# Nanobody substitutions against an octopus death domain-containing protein

The target is a death domain-containing protein from Octopus.

Target sequence: MRRTSDNHSDSDLELPTIDRASVISEKSLTLIAKHINSGLSVIRLGMMLNIPNTVVLHYLMSICGKYGLRDATEKEVHQLGTNLLIYWLRMKENSKPKEKASLLTTALAECSLEGIASVVLENYNNHTEITEEQFSRYQ

Starting nanobody (numbered sequentially, not by an antibody scheme): EVQLVESGGGLVQPGRSLTLSCAASGSTFSDNFDGWYRQAPGKQRELVAAIYWGATSSADSVKGRFTISRDNAKNSIYLQMNSLRPEDTALYYCARYDLESIWSVYWGQGTQVTVSS

The predicted pose of the binder on its target:
């Protein structure tokens, strides 16, 4: 464990590091989805990640059928995002961790979700776990 | 500027078919999520069929009976309704979501479908 006497805020391994292959996971994608609160943003994210249209429609019909996408509940929007991101992770199961991180952060930024993109990129670069508390900076 | 006008509704007997049409005007959106919704008296509006980039799907309550389609050259959306039941009685609306601009949704004013003996 490295220590410096000059700057205590950056001297310790206060947060455990993880394998970069573990930064983009079902757990972290579920957390990400909880912070995407617009169904239209979720659908656009799916488009930027090249999720097939039939898959997008499948999940959309299961959660937004009564009121339209604009009227979906917060939980329904989060579930749509979770379903799409986990599907995407399966699509990319043979991709290198760097490729997944790049695709995800680029797609998030293109959907005007730069705060979430920053959380992903920072944790990927630092080999750290994405946590719920990290999203509060962007609320 | 975007206007959606539904047509083709009416009074029909159970087991018969209808085709609803939705004509869009004002502007065209080639990559839209379009849908047909319905609202029965005293009930909440529900999505019955949707189309996105050529993929189509229908709600479980109408699966196998209702089919959405789109003709981009005519800027029109259709709902083929077969084997109609009294439960299908509702005001039917088309909707268009513009995913390429400001995430706008546009609604028609609806066309009544009444299925009765």
């Amino acid at each position: 464990m490295r220590r410096t006497s000059d700057n205590h805020s950056d001297s310790d391994l206060e947060l455990p590091t993880i394998d970069r292959a573990s930064v983009i996971s079902e757990k972290s994608l579920t957390l990400i989805a909880k912070h995407i609160n617009s169904g239209l943003s979720v659908i656009r994210l799916g488009m930027m990640l090249n999720i097939p249209n039939t898959v997008v429609l499948h999940y959309l019909m299961s959660i937004c059928g009564k009121y339209g996408l604009r009227d979906a509940t917060e939980k329904e929007v989060h579930q749509l995002g979770t379903n799409l991101l986990i599907y995407w992770l399966r699509m990319k199961e043979n991709s290198k961790p760097k490729e997944k991180a790049s695709l995800l952060t680029t797609a998030l930024a293109e959907c005007s979700l730069e705060g979430i993109a920053s959380v992903v990129l920072e944790n990927y670069n630092n080999h750290t776990e994405i946590t719920e508390e990290q999203f509060s900076r962007y609320q | 500027e975007v206007q959606l006008v539904e047509s083709g509704g009416g009074l029909v007997q159970p087991g018969r078919s209808l085709t609803l049409s939705c004509a869009a005007s004002g502007s065209t959106f080639s990559d839209n999520f379009d849908g047909w919704y319905r609202q029965a008296p005293g009930k909440q509006r529900e999505l019955v069929a949707a189309i996105y980039w050529g993929a189509t799907s229908s709600a479980d309550s109408v699966k196998g009976r209702f089919t959405i389609s789109r003709d981009n050259a005519k800027n029109s959306i259709y709902l083929q309704m077969n084997s109609l039941r009294p439960e299908d009685t509702a005001l039917y609306y088309c909707a268009r979501y513009d995913l390429e601009s400001i995430w706008s949704v546009y609604w028609g004013q609806g066309t009544q479908v009444t299925v009765s003996s």

Every structure and outcome described here is computed, and none is measured.

## CDR2 and CDR3

The first trial, Y52L+S101D, is favored by the calculation and becomes the reference, the design on which further substitutions are made. Binder Tyr52 in CDR2 lies against target Asn53, Val56 and Leu57, which the smaller leucine only grazes, while binder Trp53 gains contact with target Ile43. Less bulk may let the loop settle differently. CDR3 position 101 makes no stable contact either way, but its contribution cannot be separated.

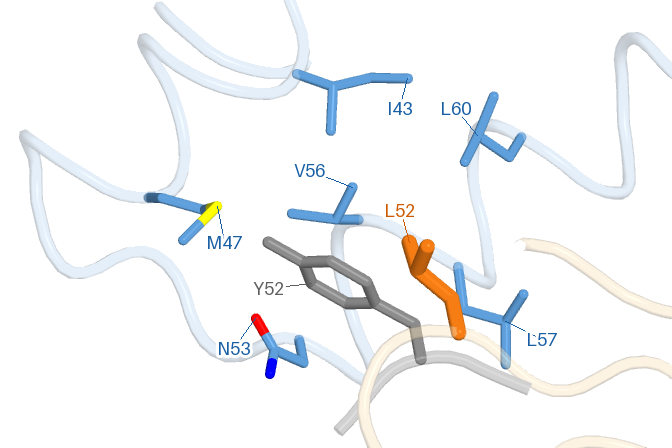
Y52L, with the old side chain gray, the new one orange, and target residues including Ile43, Asn53, Val56 and Leu57 blue. These views use one predicted model apiece and draw its polar contacts as dashes; the text follows the consensus of the predictions, so the two can differ.

With Y97K+I102V in CDR3, predicted affinity falls. Lys97 keeps the tyrosine's contact with target Cys64 and adds a hydrogen bond to the target Arg70 backbone, while position 102 stays peripheral. The added bond may not compensate for burying a charge in place of an aromatic ring.

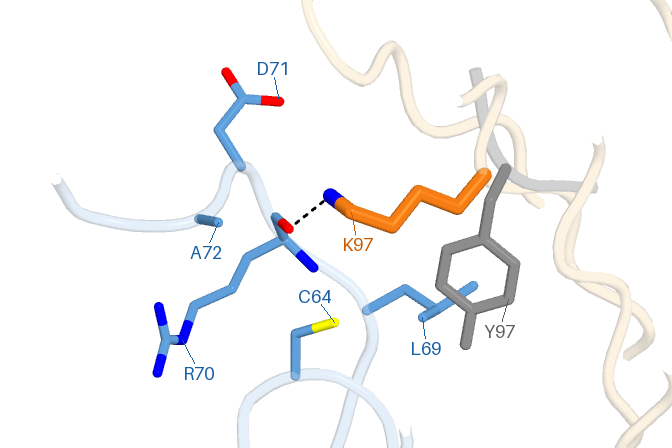
Y97K beside target Cys64, Leu69 and Arg70.

W103S+V105G ranks about level with the reference and is not kept. Both shortened CDR3 residues merely skim target Arg70, giving up contacts with target Gly39, Ala72 and Leu69. Binder Tyr97 switches from target Cys64 to Arg70. The removed side chains apparently add little net benefit in this pose.

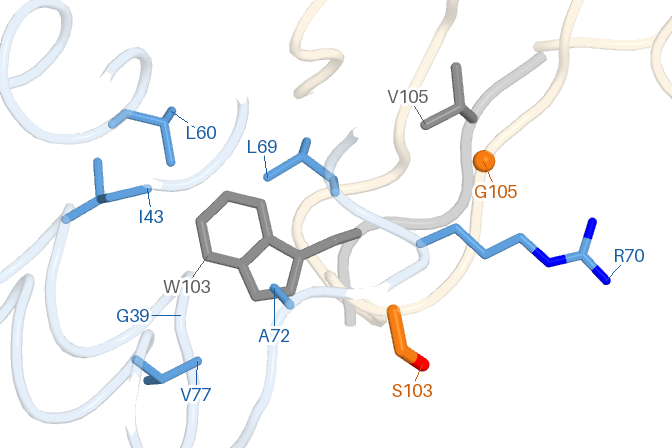
W103S+V105G near target Gly39, Leu69, Arg70 and Ala72.

The CDR2 pair T56I+A59Y underperforms in silico. Despite their added bulk, Ile56 only brushes target Leu57, and Tyr59 only brushes target Met61 and Lys66. Binder Phe33 also loses contact with target Cys64, a possible cost with little gained in return.

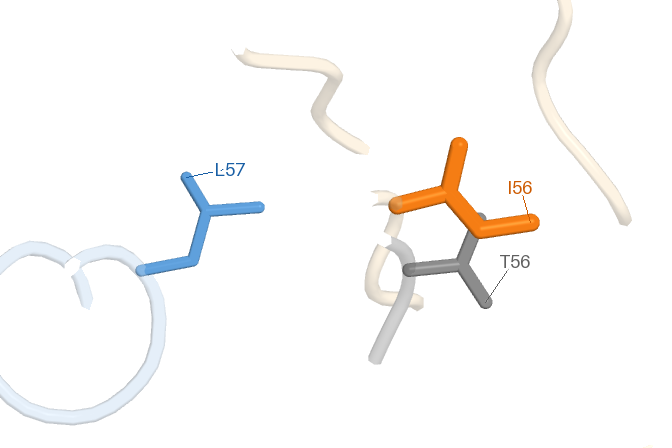
T56I next to target Leu57.

## The CDR loops and the hydrophobic helical face

F33L+A50H ranks far worse. In the reference, CDR1 Phe33 covers target Leu57, Leu60 and Cys64, and CDR2 Ala50 meets target Met61. The variant cannot be placed reliably, so its contacts are unknown. A larger, polar histidine may suit this nonpolar patch poorly, but either substitution could be responsible.

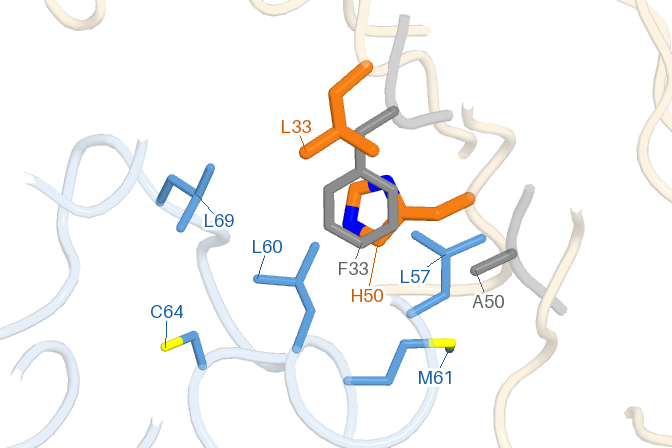
F33L+A50H with target Leu57, Leu60, Met61 and Cys64.

A50V+S57W+Y97L is a poorer predicted binder, again without a dependable pose. The original residues all touch one target patch: Ala50 at Met61, Ser57 at Leu57 and Met61, and Tyr97 at Cys64. Enlarging two side chains that face the same methionine plausibly crowds it.

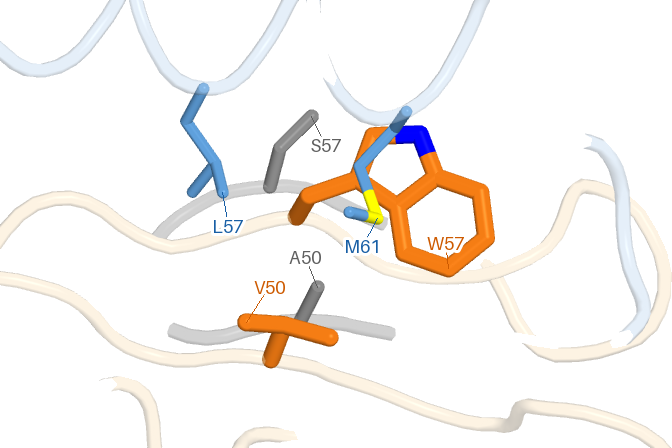
A50V+S57W beside target Leu57 and Met61.

Predicted affinity rises with D31L+I102P, and both substitutions enter the reference. CDR1 Asp31 has no lasting contact, whereas leucine reaches target Leu40 and Ile43, a sensible hydrophobic match. Binder Leu52 also closes onto target Val56. Pro102 gives up a faint contact with target Ala72, so any benefit from it may come from stiffening CDR3.

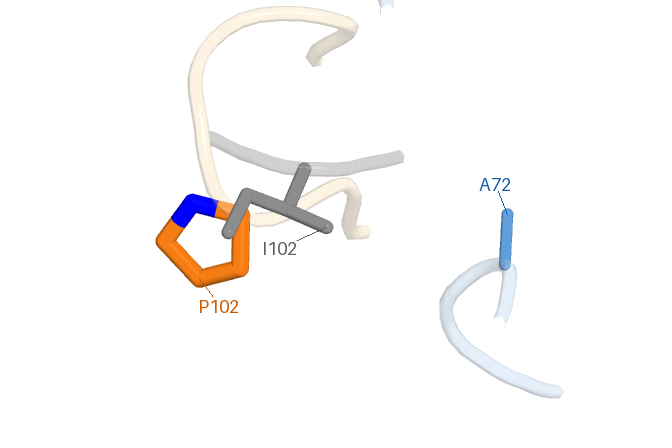
I102P near target Ala72.

The calculation strongly disfavors F33L+L52K+T56G and yields no reliable pose. The substitutions shrink binder Phe33 over target Leu57, Leu60 and Cys64, put a charge where Leu52 meets target Val56, and make CDR2 more flexible. Lysine against a nonpolar surface is a likely liability, though it is not tested alone.

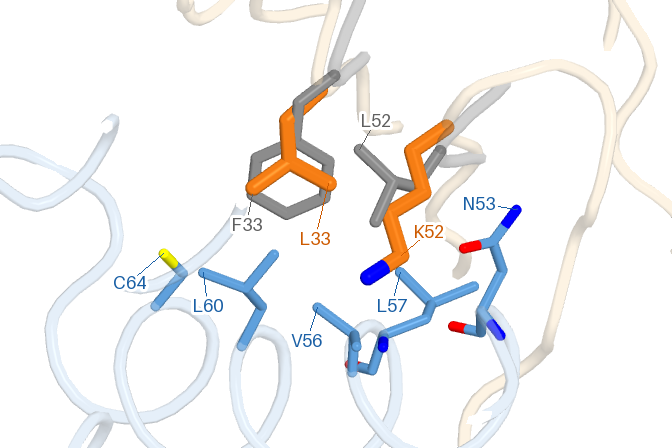
F33L+L52K, laid onto the earlier design's pose, with target Val56, Leu57, Leu60 and Cys64.

N32V+F33L+V105G outperforms the reference in silico and replaces it. The pose shifts, and Leu33 retains only target Leu60 of the phenylalanine's partners. Position 32 still makes no stable contact, and position 105 remains marginal. Binder Leu31 moves from target Leu40 and Ile43 to Met47, and binder Ala50 draws away from target Met61. Framework Tyr37 and Leu47 gain target Tyr67 and Leu60, respectively, so smaller loop residues may let the framework seat more closely. Leu33 is tolerated here, suggesting that its earlier poor results depend on the accompanying substitutions.

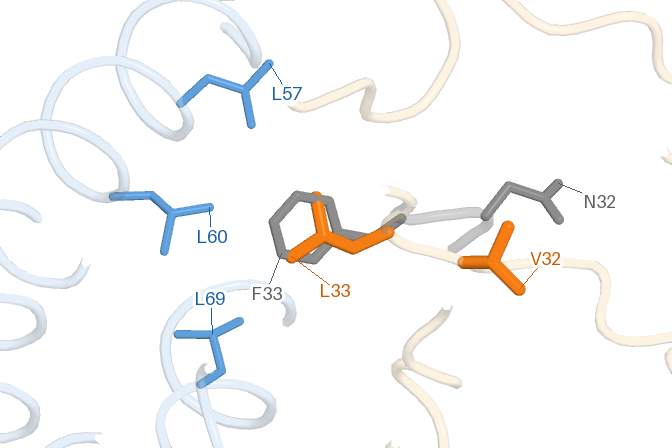
N32V+F33L, with the old binder laid onto the new pose, near target Leu57, Leu60 and Leu69.

## CDR2 along the target helix

A55I alone is a far poorer predicted binder. Isoleucine touches the same polar target residues as alanine, Asn53 and Thr54. Binder Ala50 regains target Met61, but binder Tyr37, Leu47 and Leu52 lose target Gly68, Leu60 and Met47, respectively. The branched side chain seems to lever other parts of the interface apart.

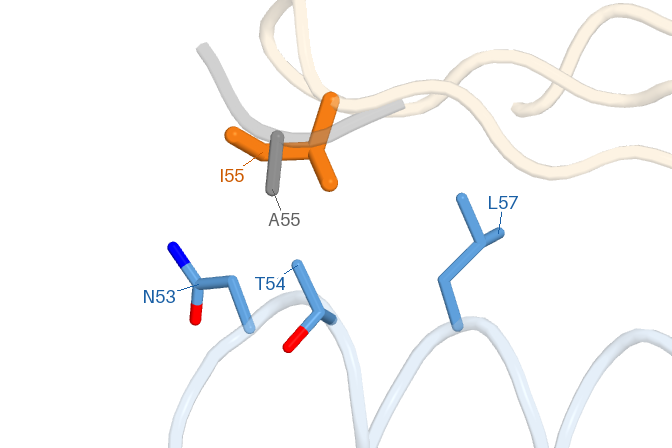
A55I beside target Asn53, Thr54 and Leu57.

Predicted affinity falls sharply with L31M+A50L+A55L. Met31 preserves the contact with target Met47, and Leu50 engages target Leu57, Leu60 and Met61 more fully than alanine does. However, Leu55 loses target Thr54, and binder Tyr37, Leu47 and Leu52 lose target Tyr67, Leu60 and Val56, respectively. Extra local packing appears to come at the expense of overall fit.

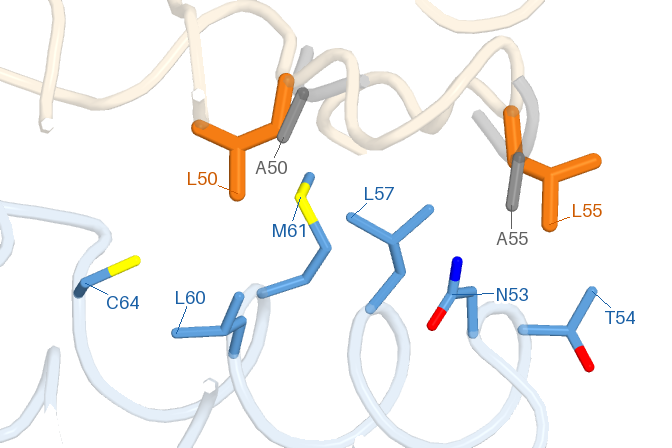
A50L+A55L with target Asn53, Thr54, Leu57, Leu60 and Met61.

## The loops and the framework contacts

P102E is strongly disfavored by the calculation. In the current reference, the Pro102 backbone hydrogen-bonds to target Ser38; glutamate instead sits loosely by the like-charged target Asp71. The pose shifts, binder Leu33 and Leu47 both leave target Leu60, and binder Tyr37 replaces Leu47 in bonding to the target Gly65 backbone. Proline probably maintains a useful CDR3 shape.

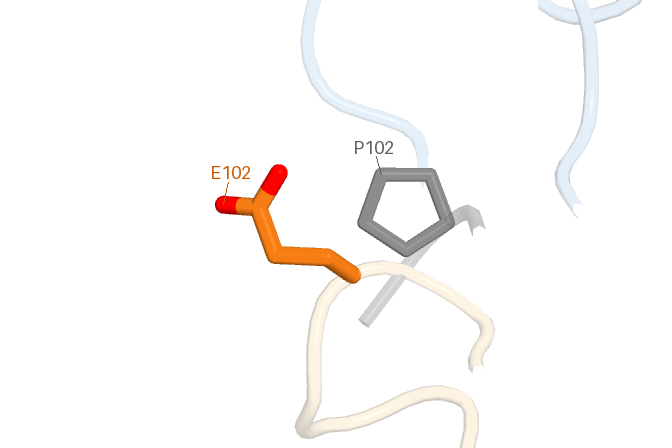
P102E, with the old binder laid onto the new pose and no target residue close enough to draw.

A55P+P102A ranks far worse and has no trustworthy pose. It alters both the alanine against target Asn53 and Thr54 and the proline bonded to target Ser38. Constraining CDR2 while loosening CDR3 could distort either loop.

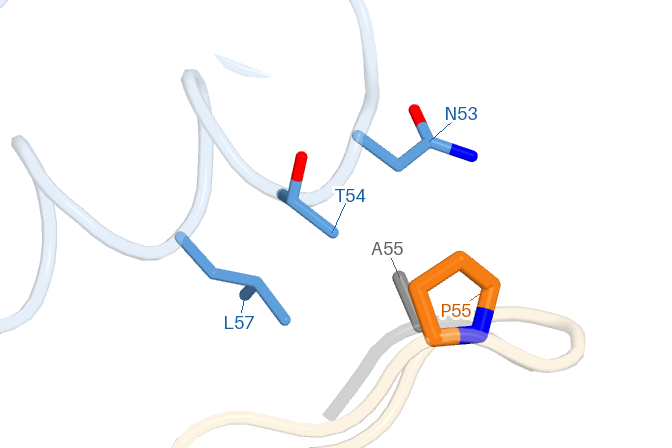
A55P, laid onto the earlier design's pose, near target Asn53, Thr54 and Leu57.

G105W underperforms by a wide margin in silico. Tryptophan rests against target Arg70, which glycine hardly reaches. Yet binder Tyr37 loses target Tyr67, and binder Leu47 leaves target Leu60 and moves its backbone hydrogen bond from target Gly65 to Lys66. A large ring here apparently pushes the framework out of register.

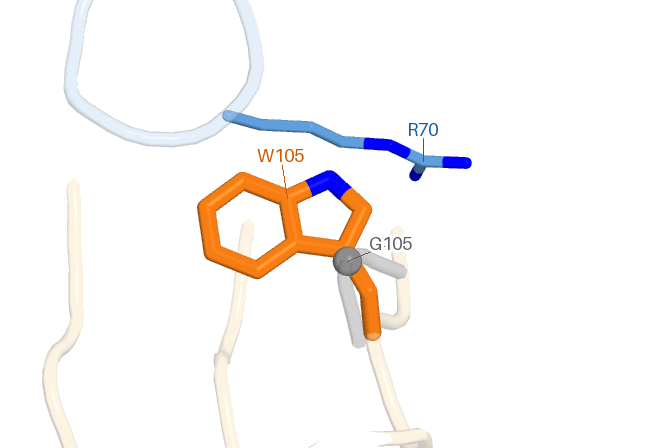
G105W beside target Arg70.

With L52V+Y97R, predicted affinity falls steeply. Leu52 spans target Met47, Asn53, Val56 and Leu57, whereas valine reaches only Leu57. Arg97 loses the tyrosine's contacts with target Leu40 and Gly68, and hydrogen-bonds to the backbone of target Arg70 instead of Leu69. The pose shifts, again breaking framework contacts with target Tyr67 and Leu60. Either substitution could contribute by reducing hydrophobic coverage.

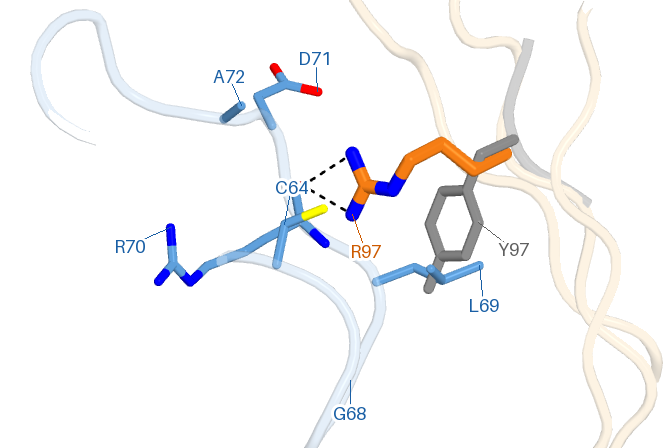
Y97R, with the old binder laid onto the new pose, among target Gly68, Leu69 and Arg70.

W53E in CDR2 is a better predicted binder and is kept. Tryptophan and glutamate both make only glancing contact with target Met47 and Asn53, so the contacts do not explain the gain. A charged residue may simply suit this peripheral position better than a large aromatic one.

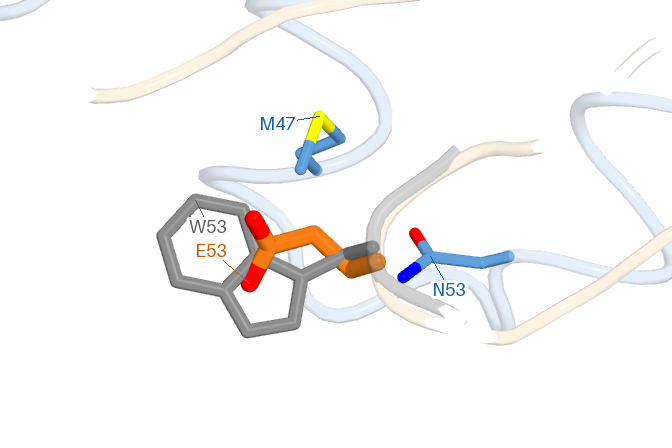
W53E near target Met47 and Asn53.

## The whole interface

The best design carries D31L+N32V+F33L+Y52L+W53E+S101D+I102P+V105G. It ranks far better than the starting nanobody, and its interface is predicted with confidence.

Final sequence: EVQLVESGGGLVQPGRSLTLSCAASGSTFSLVLDGWYRQAPGKQRELVAAILEGATSSADSVKGRFTISRDNAKNSIYLQMNSLRPEDTALYYCARYDLEDPWSGYWGQGTQVTVSS

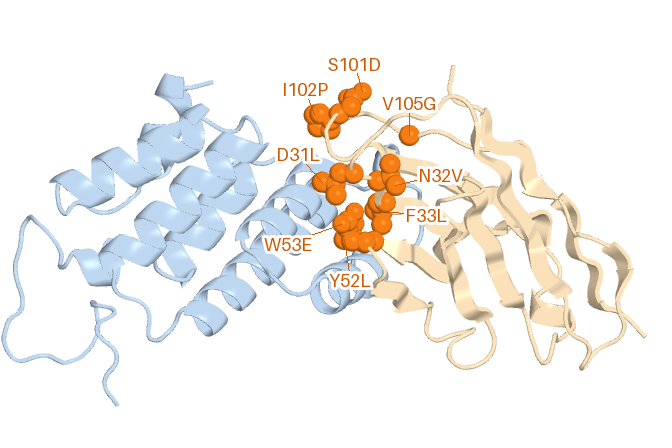
The final complex, with the target pale blue, the binder pale orange, and side chains that differ from the start as orange spheres.

The predictions favor medium-sized hydrophobic side chains against the target's helices: binder Leu31 on target Met47, Leu33 on target Leu60, and Leu52 across target Met47, Val56 and Leu57. In CDR3 they favor Pro102, bonded through its backbone to target Ser38, and Tyr97, which covers target Leu40 and Leu69 and bonds to the latter's backbone. Binder Leu99, never varied, adds contacts with target Leu40 and Ile43. Most of these preferences come from combined substitutions, while those for Ala55, Pro102, Gly105 and Glu53 have support from single ones.

The modelled interface also relies on the framework, with binder Tyr37 against target Tyr67 and Gly68, and binder Leu47 against target Leu60 and Met61 and backbone-bonded to Gly65. Small residues at binder positions 50, 55 and 105 appear to preserve this seating. The predictions disfavor bulk at those positions, variants with a positive charge at 52 or 97, and replacement of Pro102, and they tend to penalize a new local contact when it costs the framework its fit.